# Tuning a minibinder against a folate pathway enzyme

The target is 2-amino-4-hydroxy-6-hydroxymethyldihydropteridine diphosphokinase, an enzyme of folate synthesis, here from the Chromatiaceae. The site combines exposed hydrophobic side chains on strands, loops and a C-terminal helix with several charged residues nearby.

The target sequence, which may cover just one domain: MKDYYIGLGCNLNPARGTRAMLEALLDLAPEIGISRIVATAPVGVVTDALYYNAVVRLRSPEEPATLKTRLIAIETRLGRNRDRCGRACPELPADLDILCCLTPGAHPVLADLPPEPFFQPLILELWAALGLRLPCSPLPVATGIPLLVHGQCCGLQTVFAFHVPACRAVGAARWLSG

The starting binder, 72 residues with three helices: SGKTIDELGKELIAFIKQTLADNGFKAEEFDEDRFYDLSEQAINKFVKQNGLSLDQFIKLQAYWVDEVQRAQ

Co-folded model of the target and the binder:
């Protein structure tokens, strides 16, 4: 059993893409850790260039190469479903990158910190929420953006144990009917 | 000058419901993935059309999520 930390990135329909990636990861593991979902836009104005990032902790017994194959399949499926021909599409597809892998009970070291500055605050906050010793001081995290995944909210704050309940919420259907 | 988040939130809700109606979305044949997809597209369009900030976008997304969850 290994604790994988997976970086998520999307700028093509980023809310939809991020939700689809999280749903696919929940198919691989019934419970995941999710950092805040952070959004960026040029000059602070929402445009078509809006970008979402998050970090997921996923427990899996699989070797890194096997998990990577599954993540590539997810990326392909999500990009393939959006672009039948793909040639002229200005796209950032669903990006699912293994950032690091910890053995059970291990605390992260500085070398486990991903080099990308936008993942560092997120993974540090997630490690702290999991009760792990941090390899450096925590970094400020941008305001999280909420996202509904199978009717459950994530993204506003780090959730170390996110799972979809057996009885799925029907609030979306009720909200529409009301 | 501006409208409050509550005022923008009410306008956003109306805009989302109109977008769903324009796309033939039916509550009796509820498709969860299409509901979220169309609703989030509507939010992005509303924010862009009104020239709203990233901070306002985050607050309006939260307003909509809260509305949907309270219906549970």
């Amino acid at each position: 059993m290994k604790d994988y930390y997976i970086g998520l990135g999307c700028n093509l329909n980023p809310a939809r893409g991020t939700r689809a990636m999280l749903e696919a990861l929940l198919d691989l593991a019934p419970e995941i850790g999710i950092s805040r979902i952070v959004a960026t836009a040029p000059v602070g104005v929402v445009t078509d260039a809006l970008y979402y990032n998050a970090v997921v902790r996923l427990r899996s017994p699989e070797e890194p190469a096997t998990l990577k194959t599954r993540l590539i399949a997810i990326e392909t499926r999500l990009g393939r479903n959006r672009d039948r021909c793909g040639r002229a599409c200005p796209e950032l597809p669903a990006d699912l990158d293994i950032l690091c892998c910890l053995t059970p009970g291990a605390h992260p070291v500085l070398a486990d910190l991903p080099p990308e500055p936008f993942f560092q605050p997120l993974i540090l906050e997630l490690w702290a929420a999991l009760g792990l010793r941090l390899p450096c001081s925590p970094l400020p995290v941008a305001t999280g953006i909420p996202l509904l995944v199978h009717g459950q909210c994530c993204g506003l704050q780090t959730v170390f144990a996110f799972h979809v309940p057996a009885c799925r919420a029907v609030g979306a259907a009720r909200w529409l009917s009301g | 000058s501006g409208k409050t988040i509550d005022e923008l939130g009410k306008e956003l809700i109306a805009f989302i419901k109109q977008t769903l109606a324009d796309n033939g979305f039916k509550a009796e044949e509820f498709d969860e993935d299409r509901f979220y997809d169309l609703s989030e597209q509507a939010i992005n369009k509303f924010v862009k059309q009104n020239g709203l900030s990233l901070d306002q976008f985050i607050k309006l997304q939260a307003y909509w999520v809260d509305e949907v969850q309270r219906a549970q």

All structures and binding effects described here are computed, not measured. Each trial mutates the parent, meaning the best design so far, and is compared with it.

## Q61V and V65Y

What happens when two neighbors on the binder's third helix change together? Gln61 lies against the target's Ile145 and Pro146, and Val65 against Pro146, Leu148 and Cys153.

The pair ranks worse and is dropped. Val61 keeps the same partners, while Tyr65 trades Cys153 for the target's Leu147. The binder's Trp64 and Val68 both lose Leu148, suggesting that the helix sits less snugly.

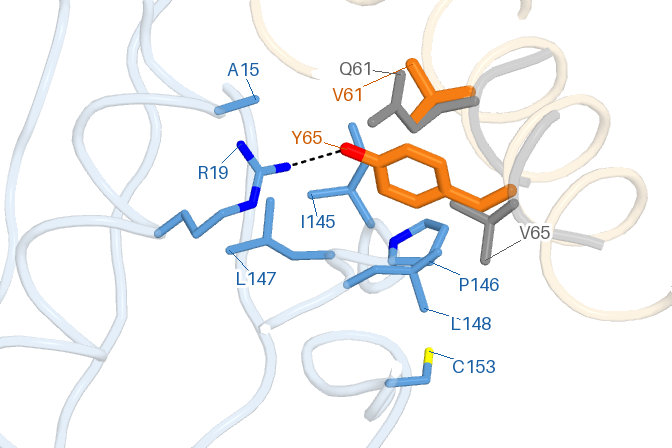
V65Y and Q61V near the target's Ile145, Pro146, Leu148 and Cys153, with old side chains gray, new ones orange and target residues blue. The close-ups each come from a single predicted structure, whose polar contacts are dashed; the description keeps to bonds found in a majority of the models.

## F35E and E67H

Can the binder use different chemistry around the target's Trp175? Phe35, in its second helix, touches that ring and Ala172, and Glu67 meets the ring from the third helix.

The mutations are predicted to be strongly deleterious, and the variant has no reliable docked position. Putting a charge where a phenyl ring meets a hydrophobic surface is a plausible cause, though His67 may contribute.

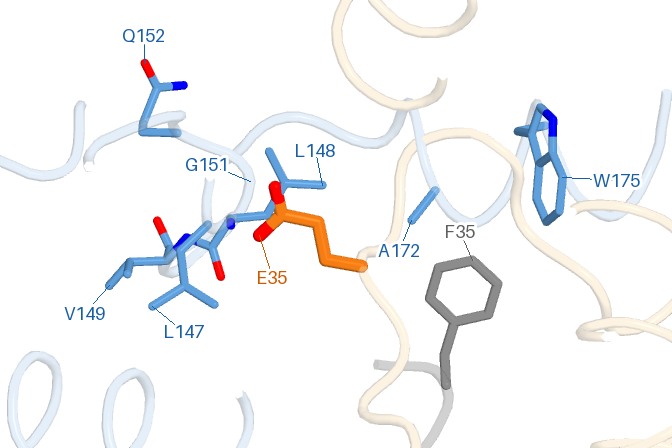
F35E near the target's Ala172 and Trp175, with the variant overlaid on the parent's pose.

## V65Y

How does tyrosine at binder position 65 do alone? It again replaces the valine nestled among the target's Pro146, Leu148 and Cys153.

Predicted affinity falls sharply. Tyr65 keeps Leu148 and Cys153 but loses Pro146, and the binder's Gln72 loses its hydrogen bond to the target's Gly151 backbone, as in the first trial. New contacts with the target's Tyr52 do not compensate. The ring is probably too bulky here.

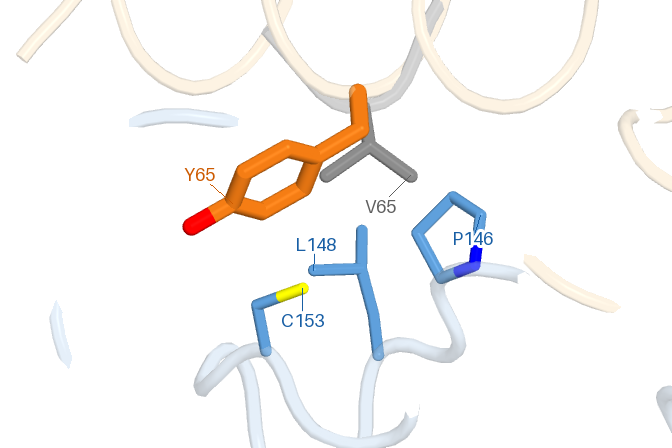
V65Y beside the target's Pro146, Leu148 and Cys153.

## A62K

What does a long, charged side chain do in place of the binder's Ala62? This third-helix alanine only grazes the target's Pro146.

The mutation is predicted to be neutral, so the parent stays. Lys62 brushes the target's Pro146 and Leu156, and presumably leaves its charge in solvent.

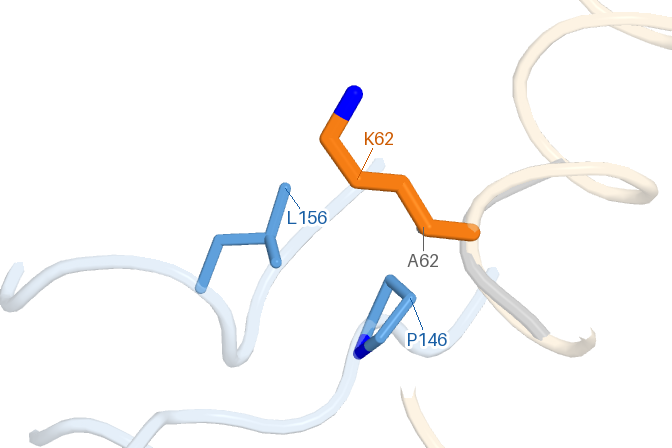
A62K with the target's Pro146 and Leu156.

## K10E

Does reversing a charge on the binder's first helix matter? Lys10 has no lasting contact with the target.

The variant ranks about level with the parent and is not kept. Glu10 finds no partner either, as fits a position away from the interface.

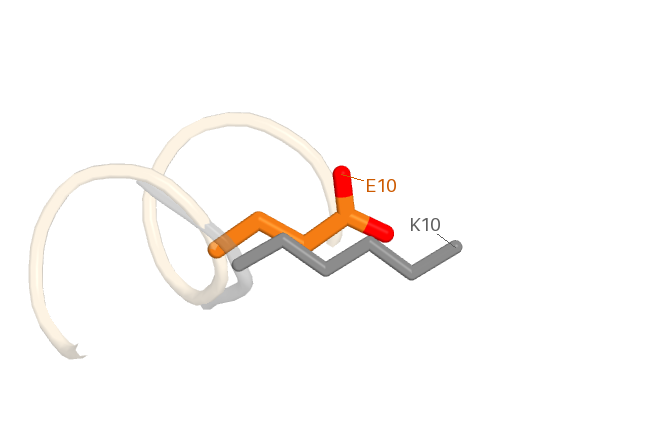
K10E, with no target residue close enough to draw.

## I58V and Q69F

What about trimming one third-helix residue and enlarging another? The binder's Ile58 rests on the target's Ile145, and Gln69 on Leu148.

Together they are predicted to destabilize the complex substantially. Val58 adds a contact with the target's Thr143, and Phe69 with Cys153. However, the salt bridge from the binder's Lys48 to the target's Asp48 disappears, as does some packing along the third helix. This trial cannot separate the two mutations.

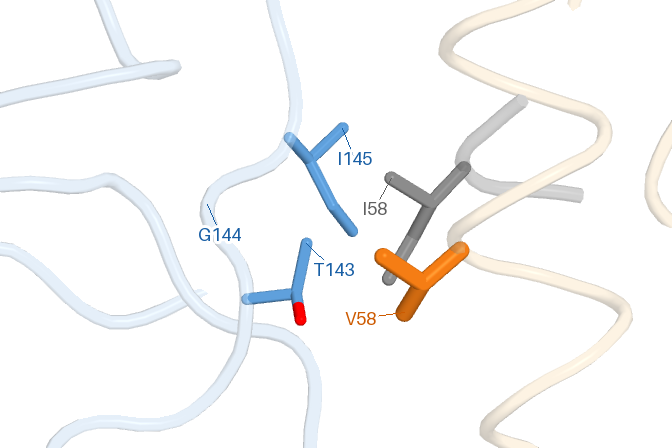
I58V next to the target's Thr143, Gly144 and Ile145.

## Q69F

What does the phenylalanine do by itself? It replaces the binder's Gln69, which touches the target's Leu148 near the end of the third helix.

This variant also ranks far worse, so Q69F could account for the previous result. Phe69 touches both Leu148 and Cys153, and the contacts do not explain the penalty. A rigid, oily ring may suit this spot less than a flexible, polar glutamine.

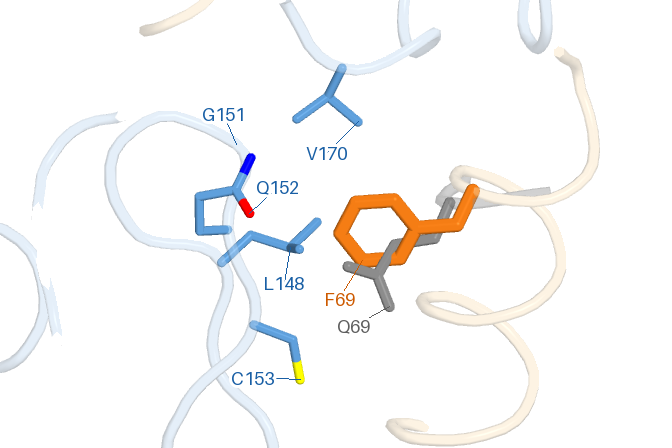
Q69F near the target's Leu148, Gly151 and Cys153.

## Y36V and V65L

Can bulk be shifted between two binder residues flanking the target's Leu148? Tyr36 reaches it from the second helix and also touches Arg19, while Val65 contacts it along with Pro146 and Cys153.

Predicted affinity drops. Val36 no longer reaches Leu148, Leu65 loses Cys153, and the binder's Trp64 also comes off Leu148. Thinner coverage of this leucine seems to outweigh new hydrogen bonds elsewhere.

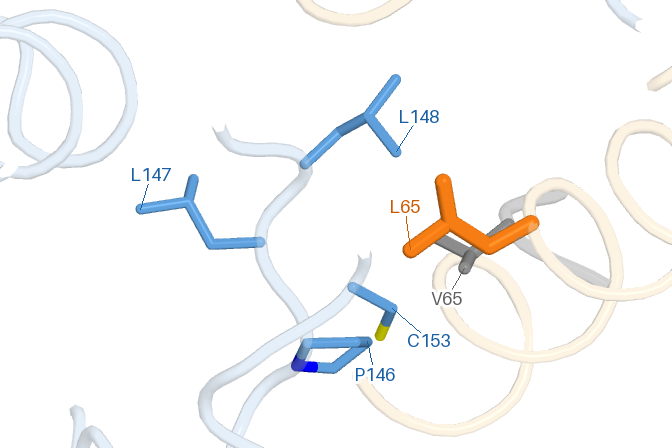
V65L among the target's Pro146, Leu147, Leu148 and Cys153.

## E40W and L52W

How do two tryptophans fare? The binder's Glu40, in the second helix, touches the target's Ala15 and forms a salt bridge with Arg19. Leu52, in the following loop, only skims the target's Val46.

The combination is predicted to be highly deleterious. Trp40 lies against the target's Pro14 and Ala15 but cannot supply the salt bridge, and Trp52 still only skims Val46. The lost charge pair is a likely contributor.

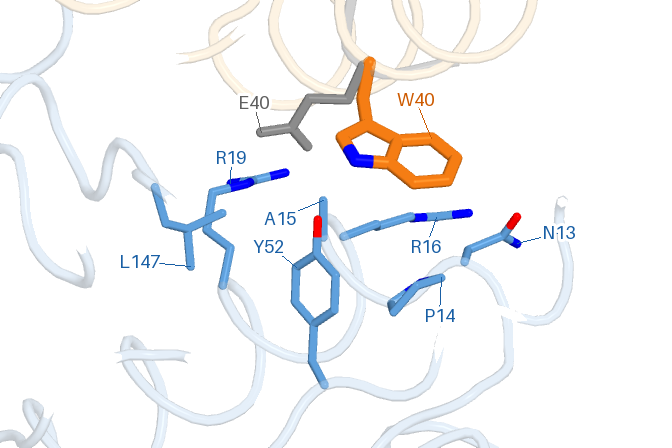
E40W near the target's Pro14, Ala15, Arg16 and Arg19.

## A27I and E40I

What about isoleucine at two interface positions? The binder's Ala27 sits in a loop against the target's Leu176, and Glu40 pairs with Arg19.

The design ranks far below the parent, and its placement on the target is uncertain. The larger residue 27 may crowd the loop, the missing acid may matter, or both.

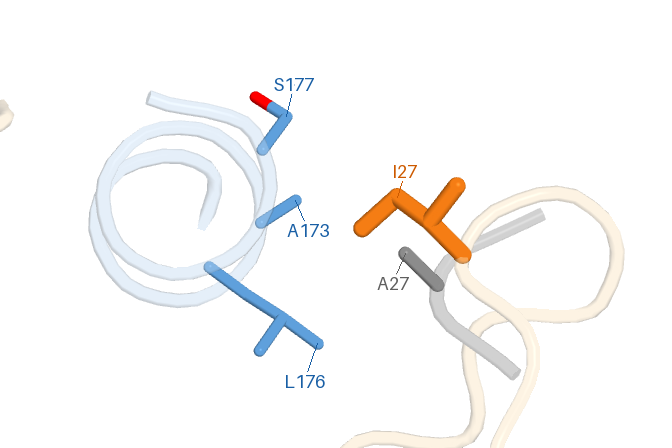
A27I with the target's Ala173, Leu176 and Ser177.

## Q56E and Q61M

What comes of replacing two glutamines in the binder's third helix? Gln56 makes no persistent target contact, while Gln61 lies on the target's Ile145 and Pro146.

The pair is predicted to be beneficial and becomes the new parent. Glu56 remains out of contact, and Met61 keeps the same partners. A flexible, nonpolar methionine plausibly suits them better than an amide, although an indirect effect of Glu56 cannot be excluded.

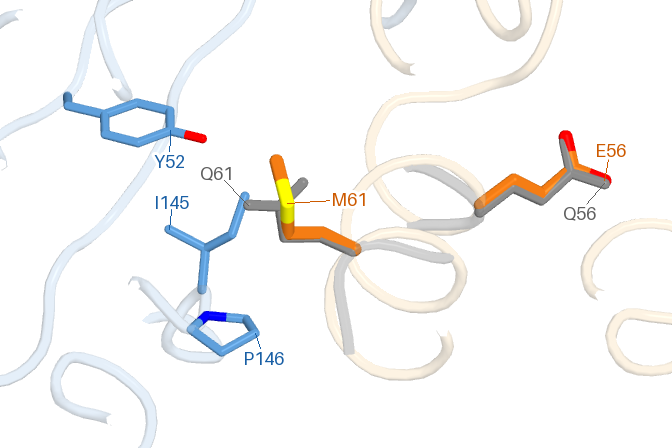
Q61M and Q56E, shown with the target's Tyr52, Ile145 and Pro146.

## Y36E and V68A

Can an acid and a smaller side chain serve around the target's Leu148? The binder's Tyr36 touches it and Arg19, and Val68 spans Leu148, Ala172 and Trp175.

Predicted affinity falls steeply. Glu36 gains a salt bridge with Arg19 and a hydrogen bond to the target's Gly151 backbone, but sits near the like charge of its Glu23. Ala68 hardly reaches Leu148 and loses its other partners. The polar gains probably cannot repay the repulsion and lost packing.

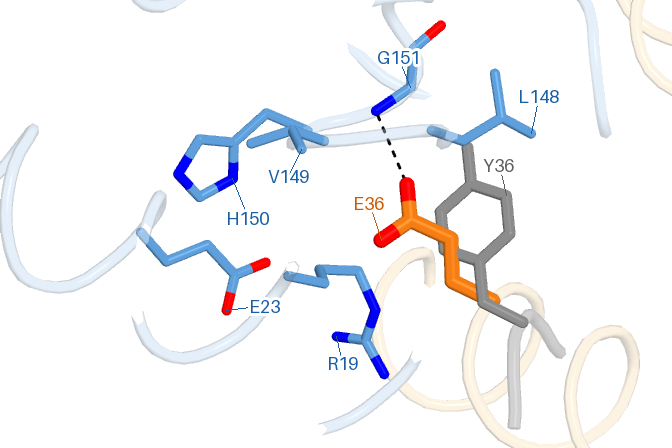
Y36E near the target's Arg19, Glu23, Leu148 and Gly151.

## I16M and I58L

Are two hydrophobic swaps interchangeable with the originals? The binder's Ile16, in the first helix, touches the target's Trp175, and Ile58 touches Ile145.

The variant ranks much worse. Both new residues keep those partners and Leu58 adds Thr143, but the binder's Leu54 leaves the target's Ala39 and Glu67 leaves Trp175. Altered side-chain shapes may shift the helices, though the contacts hardly explain so large a penalty.

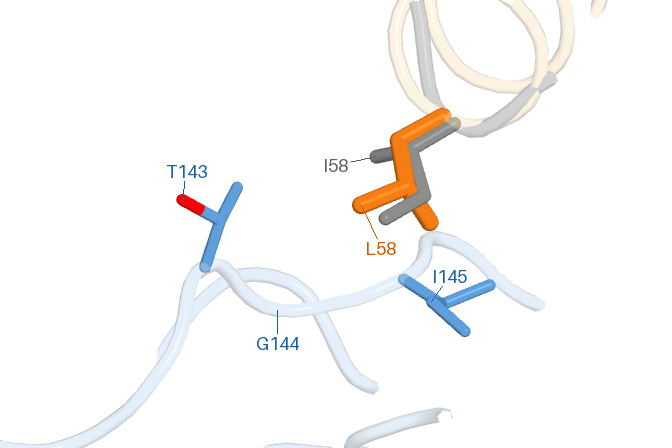
I58L beside the target's Thr143, Gly144 and Ile145.

## K48L and M61Q

What if binder position 61 returns to glutamine while Lys48 becomes leucine? Met61 rests on the target's Ile145 and Pro146, and Lys48, in the second helix, pairs with the target's Asp48.

The change is predicted to destabilize the complex. Leu48 touches the target's Thr47 but gives up the salt bridge. Gln61 keeps both partners and hydrogen-bonds to the Pro146 backbone, while the binder's Val65 loses Cys153. This fits a preference for methionine, but the lost salt bridge could equally be responsible.

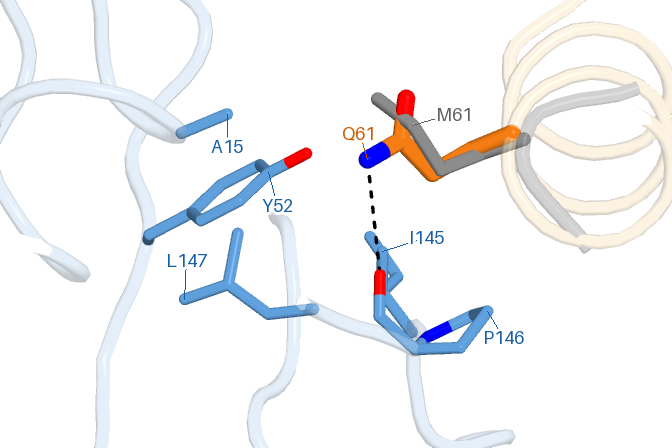
M61Q near the target's Tyr52, Ile145 and Pro146.

## V68I

What difference does one extra carbon make at binder position 68? Val68 sits among the target's Leu148, Ala172 and Trp175.

Predicted affinity rises, and the mutation is carried forward. Ile68 keeps all those partners and reaches the target's Gly171. The binder's Phe35 now touches Leu176, and Glu67 hydrogen-bonds to Trp175. Isoleucine appears to fill this hydrophobic space more fully, consistent with the poor result for the pair containing Ala68.

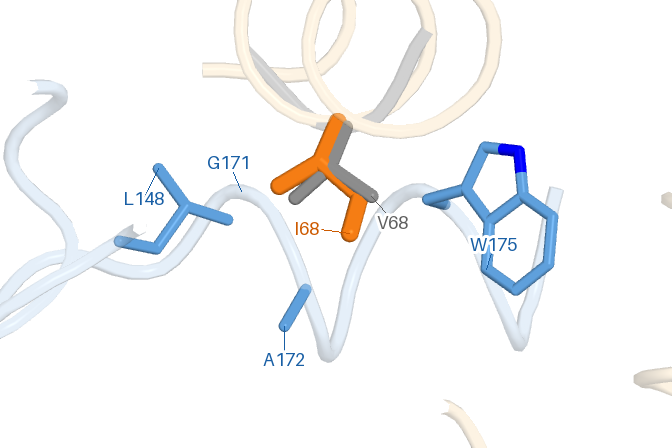
V68I among the target's Leu148, Gly171, Ala172 and Trp175.

## F30L and L52Y

How do changes in two binder loops play out? Phe30 lies against the target's Ala172, Ala173 and Leu176, while Leu52 grazes Val45 and Val46.

This design ranks better and takes over as parent. Leu30 keeps the alanines but releases Leu176, and Tyr52 remains peripheral. Elsewhere, the binder's Trp64 regains Leu148, and Leu54 and Gln72 recover hydrogen bonds to the target's backbone at Gly44 and Gly151. The binder may settle in more comfortably, though neither mutation can be credited alone.

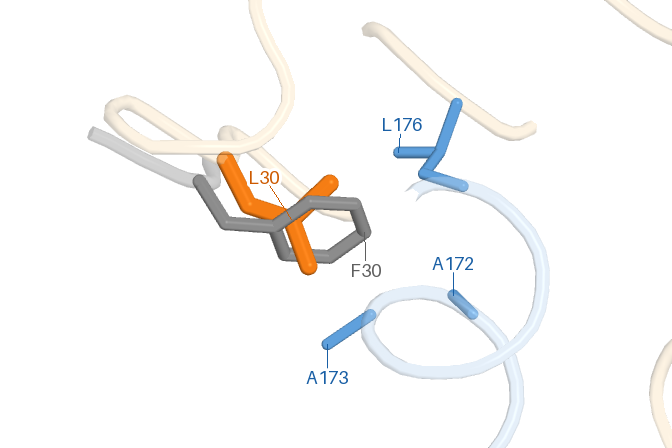
F30L against the target's Ala172, Ala173 and Leu176.

## E40Y and A71R

What do larger side chains do at binder positions 40 and 71? Glu40 contacts the target's Ala15 and Arg19, and Ala71 lies close against Gly171, Arg174 and Trp175.

The pair is predicted to be strongly deleterious. Tyr40 spreads over the target's Ala15, Arg16, Arg19 and Leu147 and hydrogen-bonds to the Leu148 backbone. The binder's Asp33 and Asp37 take over pairing with Arg19. Arg71 keeps only Trp175, perhaps being too large for the alanine's spot. Since Arg19 still has partners, a missing salt bridge is probably not the whole explanation.

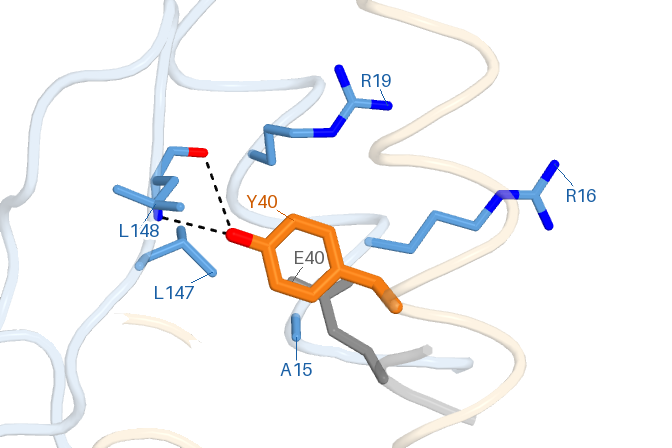
E40Y near the target's Ala15, Arg16, Arg19, Leu147 and Leu148.

## E67R

Does the sign of the charge matter at binder position 67? In this parent, Glu67 hydrogen-bonds to the target's Trp175.

The reversal is predicted to be neutral and is not adopted. Arg67 only brushes Trp175, and nearby contacts reshuffle, with the binder's Lys17 gaining Leu176 as Phe25 and Phe35 lose it. The hydrogen bond seems dispensable, or its loss is offset.

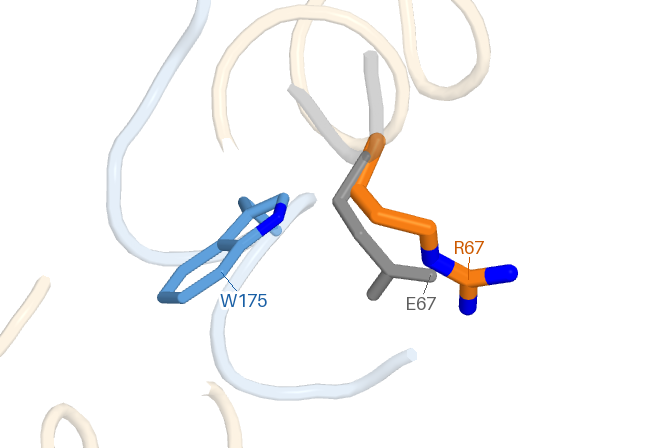
E67R beside the target's Trp175.

## What this target wants from a binder

The best design carries F30L, L52Y, Q56E, Q61M and V68I. It ranks far better than the start, and its interface is predicted with confidence.

Its sequence: SGKTIDELGKELIAFIKQTLADNGFKAEELDEDRFYDLSEQAINKFVKQNGYSLDEFIKLMAYWVDEIQRAQ

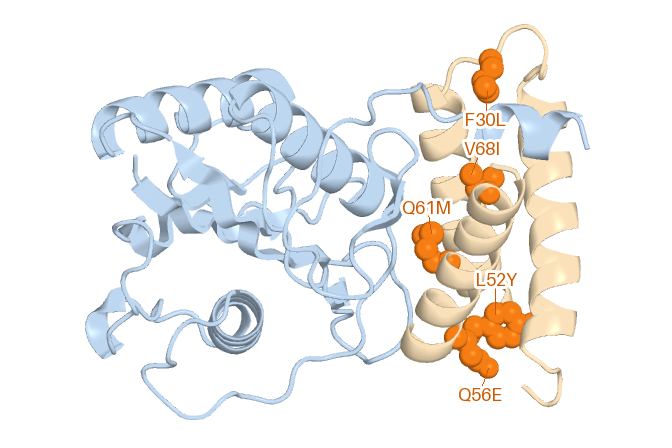
The final complex, with the target pale blue, the binder pale orange and side chains that differ from the start as orange spheres.

The predictions favor well-fitted hydrophobic packing around the target's Leu148 and Trp175. On the binder, that means aromatic Phe35, Tyr36 and Trp64, a compact valine at 65 and isoleucine at 68. Phe57, Ile58 and Met61 cover the target's Ile145, while Phe25, Ala27 and Leu30 meet its C-terminal helix. Of the retained mutations, only V68I is supported by a trial of its own.

Around this core, the favored designs keep complementary charges: the binder's Glu32, Asp37, Glu40 and Lys48 pair with the target's Arg168, Arg16, Arg19 and Asp48, respectively. Every variant replacing Glu40 ranks far worse, though always with a second mutation. Binder positions 10, 62 and 67 tolerate the charge changes tried, without a predicted gain.

The predictions argue most directly against tyrosine at 65 and phenylalanine at 69. Paired mutations also suggest avoiding acids at 35 and 36, shrinking 68, or enlarging the alanines at 27 and 71. On this surface, a side chain that touches more of the target does not necessarily improve predicted binding.